Mutating a nanobody against a HicA-family toxin

The target was a HicA-family toxin from Massilia, the toxic partner in a bacterial toxin-antitoxin addiction module. The binding site spanned helical surface and adjoining loops in the second half of its chain. The binder was a 126-residue nanobody.

Target sequence: MPRRRVDVEKGLLKKGFRRREGDHHYYNYFNTQGKKTAVFTKTSHSHTEISASVISLMAKQCKLSRQTFDMLVDCPLSQQEYETLLILGGHVSPVTPGE

Starting nanobody: QVQLQESGGGLVMTGGSLRLSCAVSGRNFSLNAAAWFRQAPGKEREFVSGMFVFLGITYSADSVKDRFTISRDKTKNTVYLQMNSLKPEDTAVYYCAAGVLVYDPSGRSARLYFYWGQGTQVTVSS

Folding the sequences together gives this model.
């Protein structure tokens, strides 16, 4: 299913992503201590909807299945839970002992 | 609910191989991510190797990436750590960790949970 671009973007902004402008709207993930990570995704400037195939690509860039990406954007996946998944996958260093 | 059980630890000679297993059991779940960590005496727990299950993407710490391989058996919900060319500095307690999506009985909603194993000792002797 396609999704409205602004809904996806708003969801990412609530979950530790920060926007940077370029040839696309870039969304970089900043960890729970405010440090920039290598995880990012992007949306186009022009379309009001994001196609299902592009959403799947965004999910992969965020290191998630499509289902878990939709949970990140909508709820109930919190930023802290997302960060823990990234830690398990080796993309983000642990920031506290006893994960 | 969901439980992780590690196995396969033990004593092995330098240069040897060992395969750790982490069996994930429970109902109405899907595995999202899994990882191995280790903790040597007097040291902090460190990341060893991890995977994003649905993407098939794996990562390993630089110190082990040429020797250790994380993998998964989809049919058994079991995650493995193959350890080759073992060295005395690999001696540690190895912990399995997982991020698991658990569905309610209706399948209408799901919740993400994180589980940790109890650890399995790996000792590498000369």
């Amino acid at each position: 299913m396609p999704r409205r671009r602004v809904d996806v973007e708003k969801g990412l902004l609530k979950k530790g992503f920060r926007r940077r402008e370029g040839d696309h709207h870039y969304y970089n993930y900043f960890n729970t201590q405010g440090k920039k990570t290598a995880v990012f995704t992007k949306t186009s400037h022009s379309h009001t909807e994001i196609s299902a195939s592009v959403i799947s690509l965004m999910a992969k860039q965020c290191k998630l299945s499509r289902q878990t990406f939709d949970m990140l954007v909508d709820c109930p996946l919190s930023q802290q839970e997302y960060e823990t998944l990234l830690i398990l996958g080796g993309h983000v260093s642990p920031v506290t002992p006893g994960e | 609910q969901v439980q992780l059980q590690e196995s396969g630890g033990g004593l092995v000679m330098t240069g040897g191989s060992l395969r750790l297993s982490c069996a994930v059991s429970g109902r109405n779940f899907s595995l999202n991510a899994a990882a191995w960590f280790r903790q040597a005496p007097g040291k902090e727990r460190e990341f060893v190797s991890g995977m994003f299950v649905f993407l098939g993407i794996t990562y390993s710490a630089d110190s082990v990436k040429d020797r250790f391989t994380i993998s998964r058996d989809k049919t058994k919900n079991t995650v493995y750590l193959q350890m080759n060319s073992l060295k005395p500095e690999d001696t540690a307690v190895y912990y399995c960790a997982a991020g698991v999506l658990v569905y309610d009985p209706s399948g209408r909603s799901a919740r993400l949970y994180f589980y940790w194993g109890q650890g399995t000792q790996v000792t590498v002797s000369s």

Every structure and binding effect described here was computed, and none was measured. Each mutant was built on the best design so far, called the parent sequence, and compared with it. All mutations were in the nanobody, which is numbered sequentially rather than by an antibody scheme.

1. The A34->M/F52->N/F54->Y mutant was assessed first, and its predicted binding was far weaker than that of the parent sequence. In CDR2, F52 had rested against target K63, L86, G89 and H91, and F54 against S65, while A34 in CDR1 only grazed L88. The mutant had no reliable bound structure, so the loss could not be traced to any one mutation.

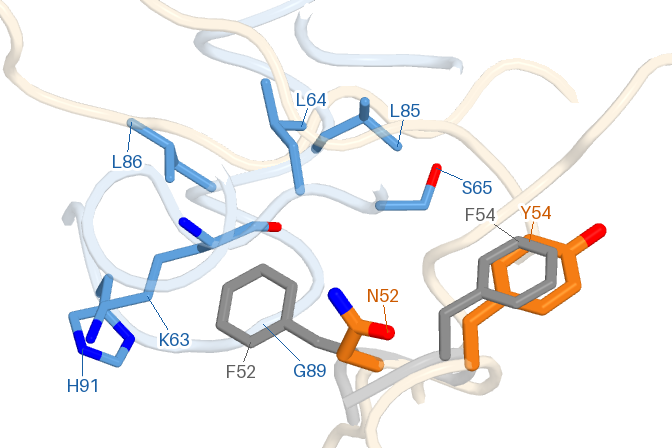
F52->N and F54->Y laid onto the parent's pose near target K63, S65 and H91, with old side chains gray, new ones orange and target residues blue. These views use one predicted model apiece and draw its polar contacts as dashes; the text goes by what most predictions agree on, which may be fewer bonds.

2. Next came A34->L/F52->L/F114->L, and predicted binding was greatly diminished. Besides changing positions 34 and 52, it replaced the CDR3 ring that lay across target E81, T84, L85 and L88. Leucine is hydrophobic but lacks phenylalanine's broad face, which may have mattered on that helix. No convincing complex emerged to check this.

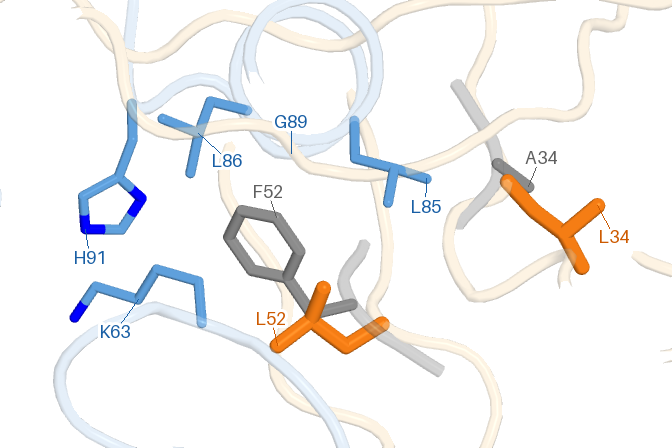
F52->L and A34->L laid onto the parent's pose beside target K63, L85, L86 and H91.

3. Set against the parent sequence, F52->N/F54->Y/G99->T was predicted to underperform badly. G99 in CDR3 had sat at the edge of contact with target L85 and L88, where a branched threonine might have crowded the helix or strained the loop. The binder's placement was uncertain, and the two CDR2 mutations were also suspects.

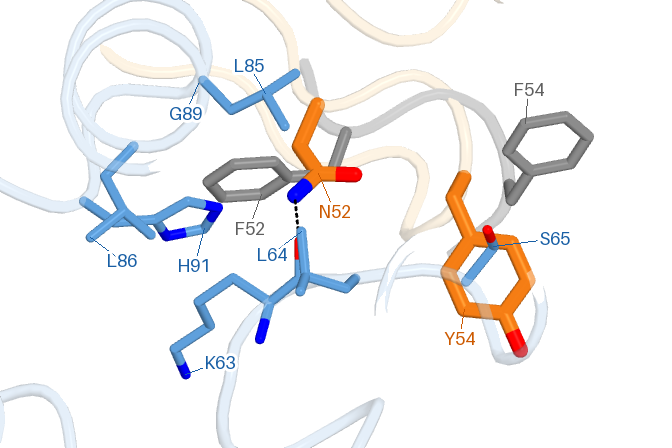
F52->N and F54->Y with target K63, S65, L86 and H91.

4. The calculations indicated that S30->R/F52->N/G99->T strongly disfavored complex formation, leaving no dependable pose. S30 in CDR1 had made no lasting contact with the target, so arginine replaced nothing obviously useful. The mutations at 52 and 99, shared with mutant 3, lay nearer the target, but their effects could not be separated.

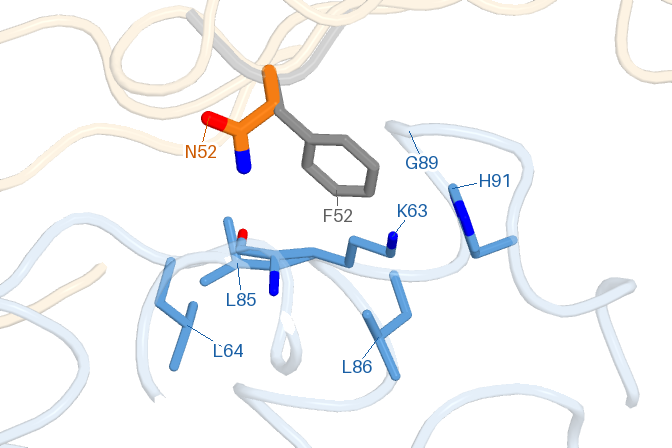
F52->N laid onto the parent's pose among target K63, L86, G89 and H91.

5. In this binder, N32->A/F52->W/L55->Q sharply reduced predicted binding. Alanine could not keep the hydrogen bond from N32 in CDR1 to target T68. Tryptophan added bulk at 52, and glutamine put a polar group where L55 had leaned on target K60 and K63. Any of these might have hurt, and the model settled on no clear arrangement.

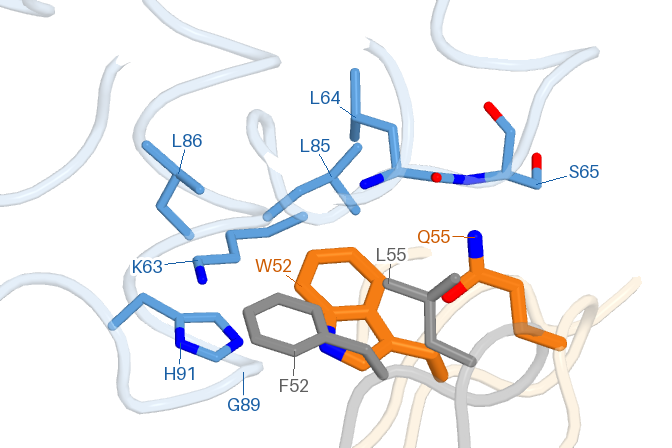
F52->W and L55->Q near target K63, S65, L86 and H91.

6. With Y59->L/L101->G/L112->F, the modelled hold on the target was much looser. Y59 in CDR2 had covered target G89, G90 and H91 and hydrogen-bonded to the histidine, a bond leucine's side chain cannot make. In CDR3, glycine removed the side chain touching target Q67 and M71, while phenylalanine enlarged the one against L77 and L85. No trustworthy structure showed which mattered most.

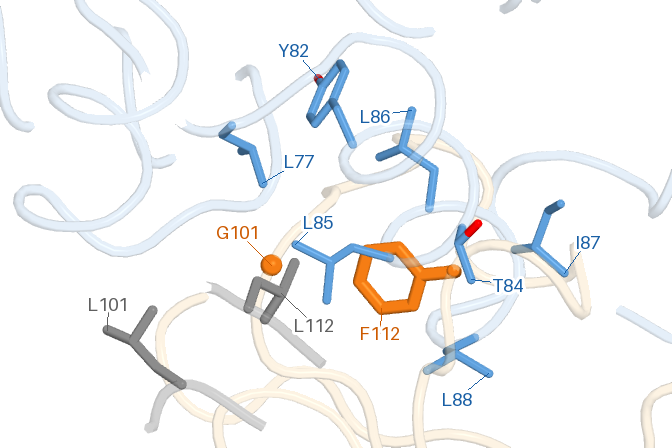
L112->F and L101->G laid onto the parent's pose, with target residues including L77, L85 and L88.

7. For N32->F/Y59->Q/L101->Q, computed binding was far weaker than the parent's, with no well-defined complex. A nonpolar ring replaced the hydrogen-bond partner of target T68. Polar glutamines replaced both the ring over target G89 to H91 and the leucine beside M71. A plausible reading was that these side chains no longer matched the surfaces they faced.

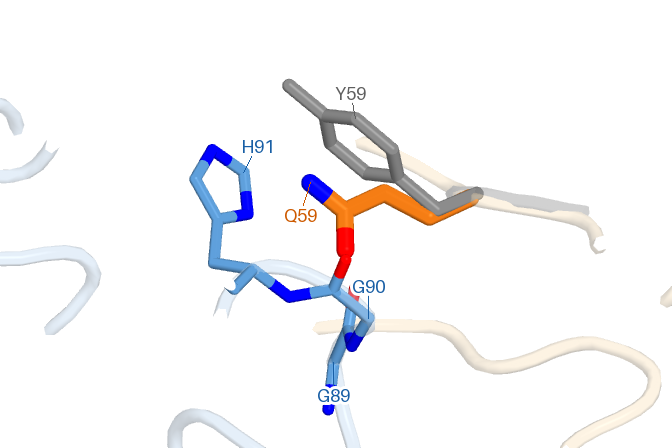
Y59->Q laid onto the parent's pose beside target G89, G90 and H91.

8. When F54->Y/G99->T was examined, predicted binding was severely diminished. The pair added only a hydroxyl to the ring by target S65 and a small side chain near L85 and L88, yet the binder could not be placed with confidence. At least one of the two therefore seemed poorly tolerated, and mutants 1, 3 and 4 had each carried one or both.

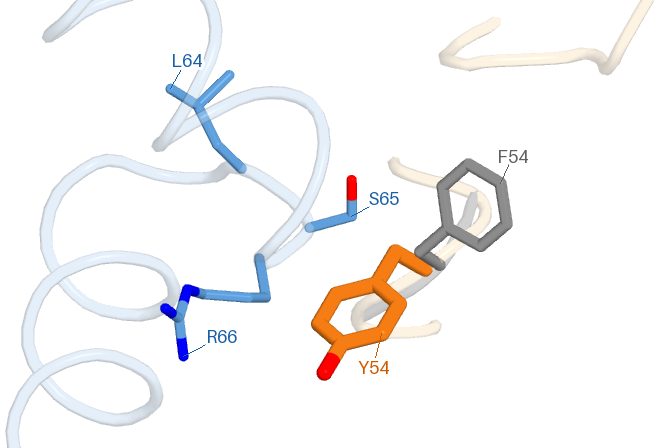
F54->Y laid onto the parent's pose next to target L64, S65 and R66.

9. Compared with the parent sequence, F52->N/Y113->R was predicted to outperform it by a wide margin. N52 gave up the ring's contacts with target L86 and G89, but hydrogen-bonded to the backbone of K63 and to H91, against which it also nestled. Binder M51 gained a backbone-to-backbone hydrogen bond with target L88, and binder L112 reached E81, although Y59 lost its bond to H91. Position 113 in CDR3 made no steady contact before or after.

The small amide probably satisfied polar groups that phenylalanine could only cover, though a contribution from R113 could not be excluded. The earlier N52 mutants had thus probably suffered from their companion mutations. This mutant became the parent sequence.

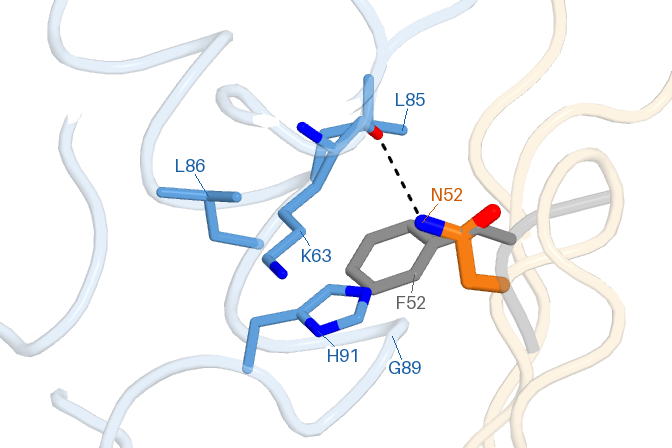
F52->N with target K63, L86, G89 and H91.

10. The calculations indicated that A34->M/I57->T/V100->A favored complex formation. M34 skimmed target L88 as alanine had, and position 100 in CDR3 had no steady contact in either form. In CDR2, T57 touched target H91 more lightly than isoleucine had. These contacts did not explain the gain. All three mutations were carried into the new parent sequence.

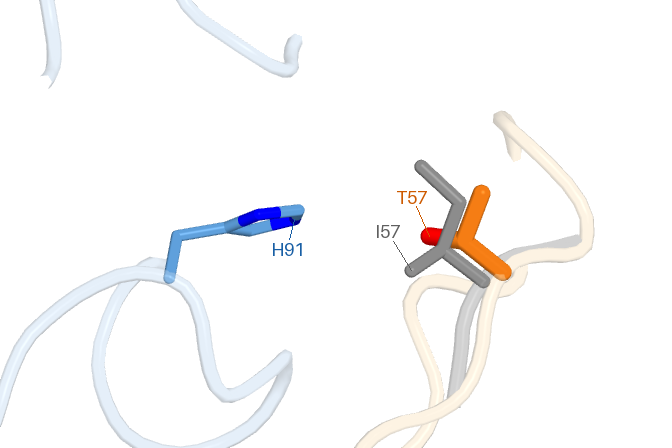
I57->T beside target H91.

11. In this binder, F54->D/Y103->K left predicted binding about the same. F54 had lain against target L64 and S65, and aspartate kept only the S65 contact. Y103 in CDR3 had rested on and hydrogen-bonded to target Q67, whereas lysine found no steady partner. Neither ring appeared essential, although opposing effects could have cancelled. The parent sequence was kept.

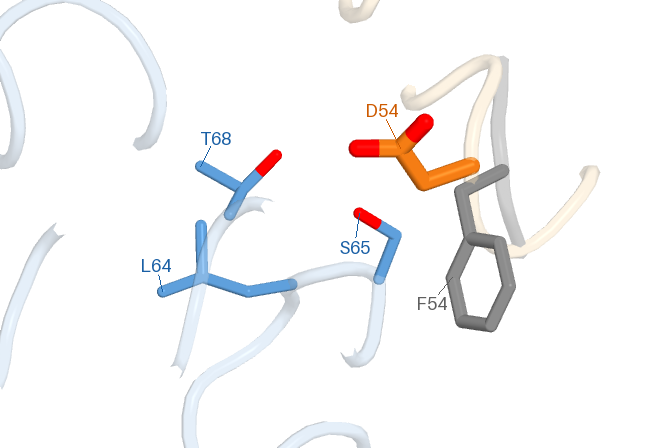
F54->D near target L64, S65 and T68.

12. With T57->I/G99->S/Y103->F, the computed hold on the target was much looser. F103 still met target Q67 but lacked the hydroxyl to bond with it. I57 only brushed H91, and S99 only brushed L85 and L88. Elsewhere, binder N32 traded its hydrogen bond to T68 for contact with L85, M51 lost its backbone bond to L88, and F114 came away from L85.

Mutant 11 had lost the Q67 bond without net harm, so the wider rearrangement was the likelier cause. A side chain at 99 may have triggered it, in keeping with the threonine mutants, but the reversal at 57 could also have contributed.

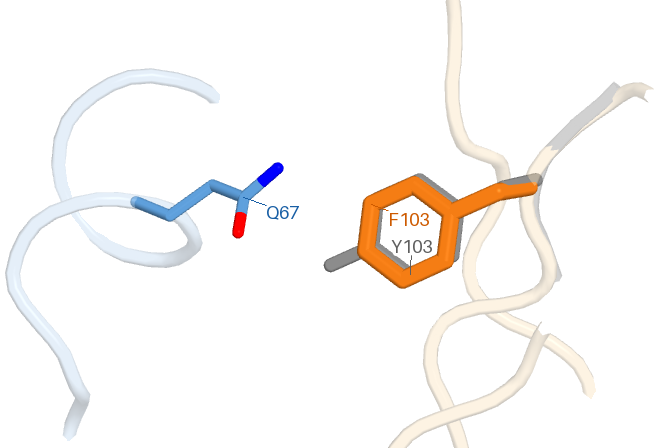
Y103->F next to target Q67.

13. Predicted binding of the A33->L/G50->K/Y103->W mutant was far weaker than that of the parent sequence. A33 in CDR1 had fitted against target L88, and G50 in CDR2 lay just by L88 and G89. Larger residues plausibly crowded that leucine, with lysine also bringing charge to a nonpolar spot. Tryptophan enlarged the ring at target Q67 too, and no credible pose remained to assign the cause.

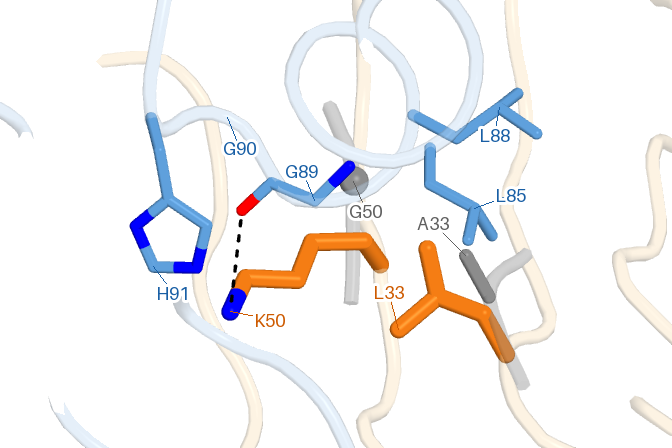
A33->L and G50->K around target L85, L88, G89 and H91.

14. Next, G50->L/N52->K/T57->S was examined, and modelled binding was greatly diminished, with the binder's position unresolved. Leucine added bulk by target L88 and G89, while serine trimmed a marginal contact with H91. Lysine, long and positively charged, was unlikely to reproduce the way N52 bridged the target's K63 backbone and H91.

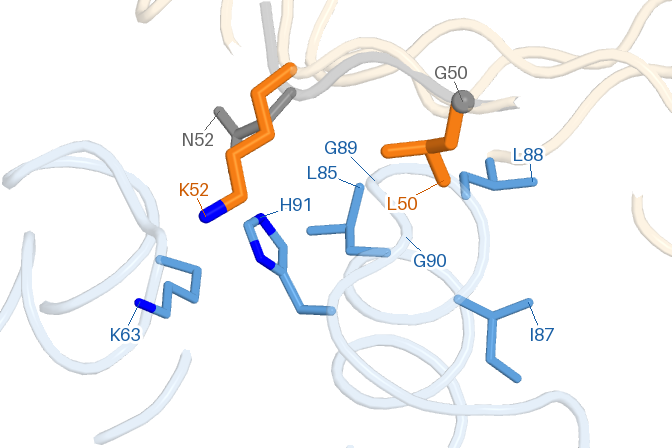
N52->K and G50->L laid onto the parent's pose near target K63, L88, G89 and H91.

15. Against the parent sequence, A33->P/T57->Q/F114->W was predicted to fall far short. Proline constrained the backbone next to target L88, glutamine lengthened the side chain near H91, and tryptophan enlarged the ring on the E81 to L88 helix. Disturbed packing around L88 was a reasonable guess, though there was no secure structure to support it.

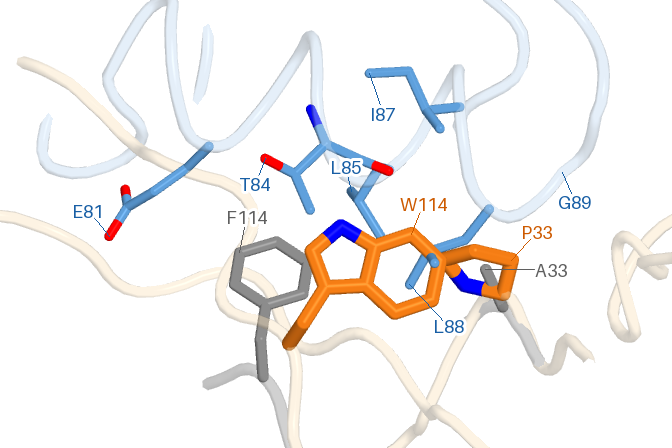
F114->W and A33->P laid onto the parent's pose along target E81, T84, L85 and L88.

16. The calculations indicated that L55->T/A98->L disfavored complex formation, though less severely than mutant 15. L55 had lain against target K60 and K63, whose long carbon stems can suit a leucine. The shorter threonine lost both and merely grazed H91. Position 98 in CDR3 stayed in faint contact with target L88, so the lost lysine contacts were the more evident explanation.

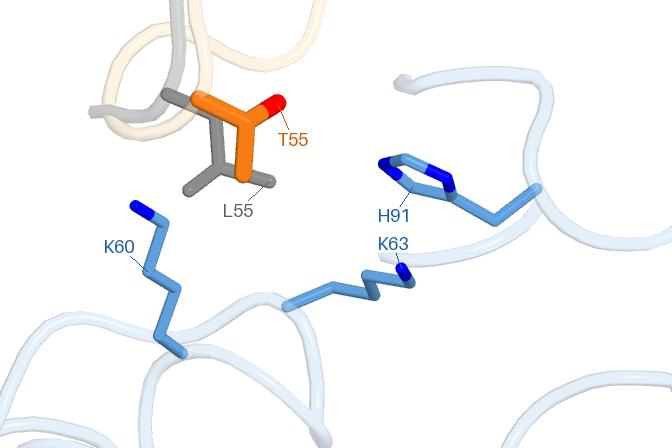
L55->T with target K60, K63 and H91.

17. In this binder, A35->L/Y103->G heavily reduced predicted binding and left the docking uncertain. A35 in CDR1 had sat against target L88, where leucine probably took up too much room. Glycine removed the contact with target Q67, a loss mutant 11 had tolerated, but it could also have made CDR3 more flexible.

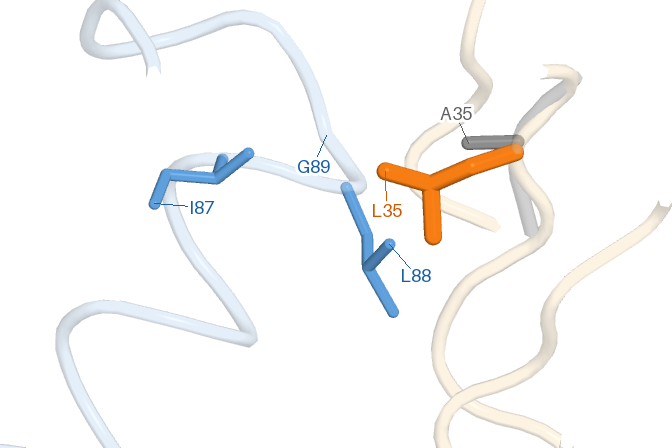
A35->L laid onto the parent's pose by target I87, L88 and G89.

18. With G50->K/N52->T/F54->I, the predicted hold was much looser, and no reliable complex formed in the model. Lysine again added bulk and charge by target L88 and G89. Threonine, though polar, may have been too short to link the K63 backbone and H91, and isoleucine replaced the ring at L64 and S65. Their shares of the loss were unknown.

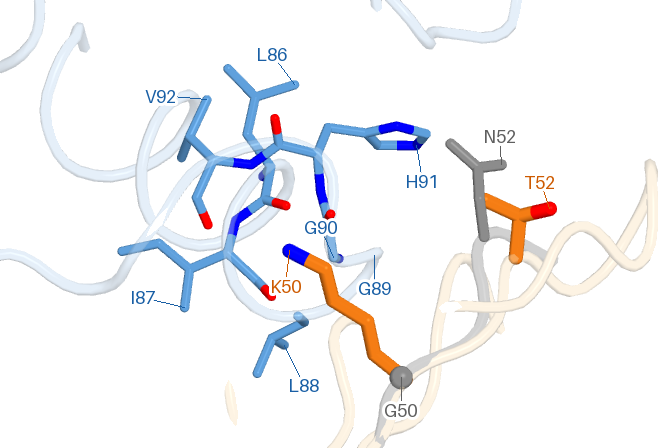
N52->T and G50->K laid onto the parent's pose near target L88, G89, G90 and H91.

The best design overall was mutant 10, carrying A34->M/F52->N/I57->T/V100->A/Y113->R. It was predicted to bind far better than the starting nanobody, with a confidently modelled interface.

Final nanobody: QVQLQESGGGLVMTGGSLRLSCAVSGRNFSLNAMAWFRQAPGKEREFVSGMNVFLGTTYSADSVKDRFTISRDKTKNTVYLQMNSLKPEDTAVYYCAAGALVYDPSGRSARLRFYWGQGTQVTVSS

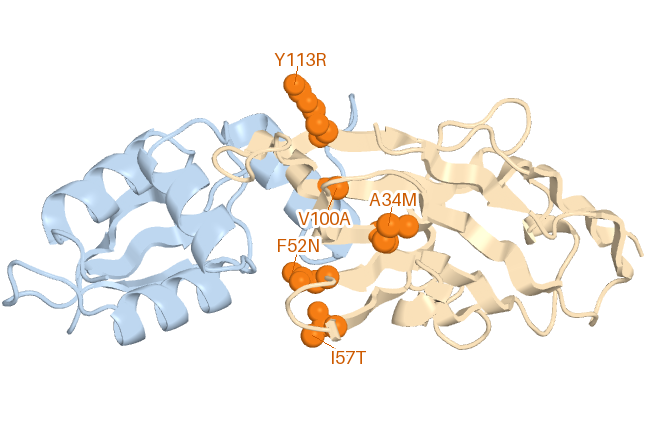
The whole final complex, with the target pale blue, the binder pale orange and side chains that differ from the start as orange spheres.

The predictions favored a close fit around target L88, with small binder residues A33 and A35, aromatic F37 and F114, and a backbone hydrogen bond from M51. They also favored a compact amide at binder position 52, bonding to the target's K63 backbone and H91. Around this core, the preferred design kept N32 bonded to target T68, F47 and Y59 over G90, and leucines at 55 against K60 and K63, at 101 against Q67 and M71, and at 112 against L77, E81 and L85.

Binder positions 54 and 103 looked more forgiving, accepting aspartate and lysine together, though other replacements there appeared in poor mutants. The predictions argued against enlarging A33, A35, G50 or G99, shortening L55, or replacing N52 or F114. Because every mutant combined mutations, these preferences were inferences, and they pointed to a binder that left room for L88 and offered hydrogen bonds to the polar groups nearby.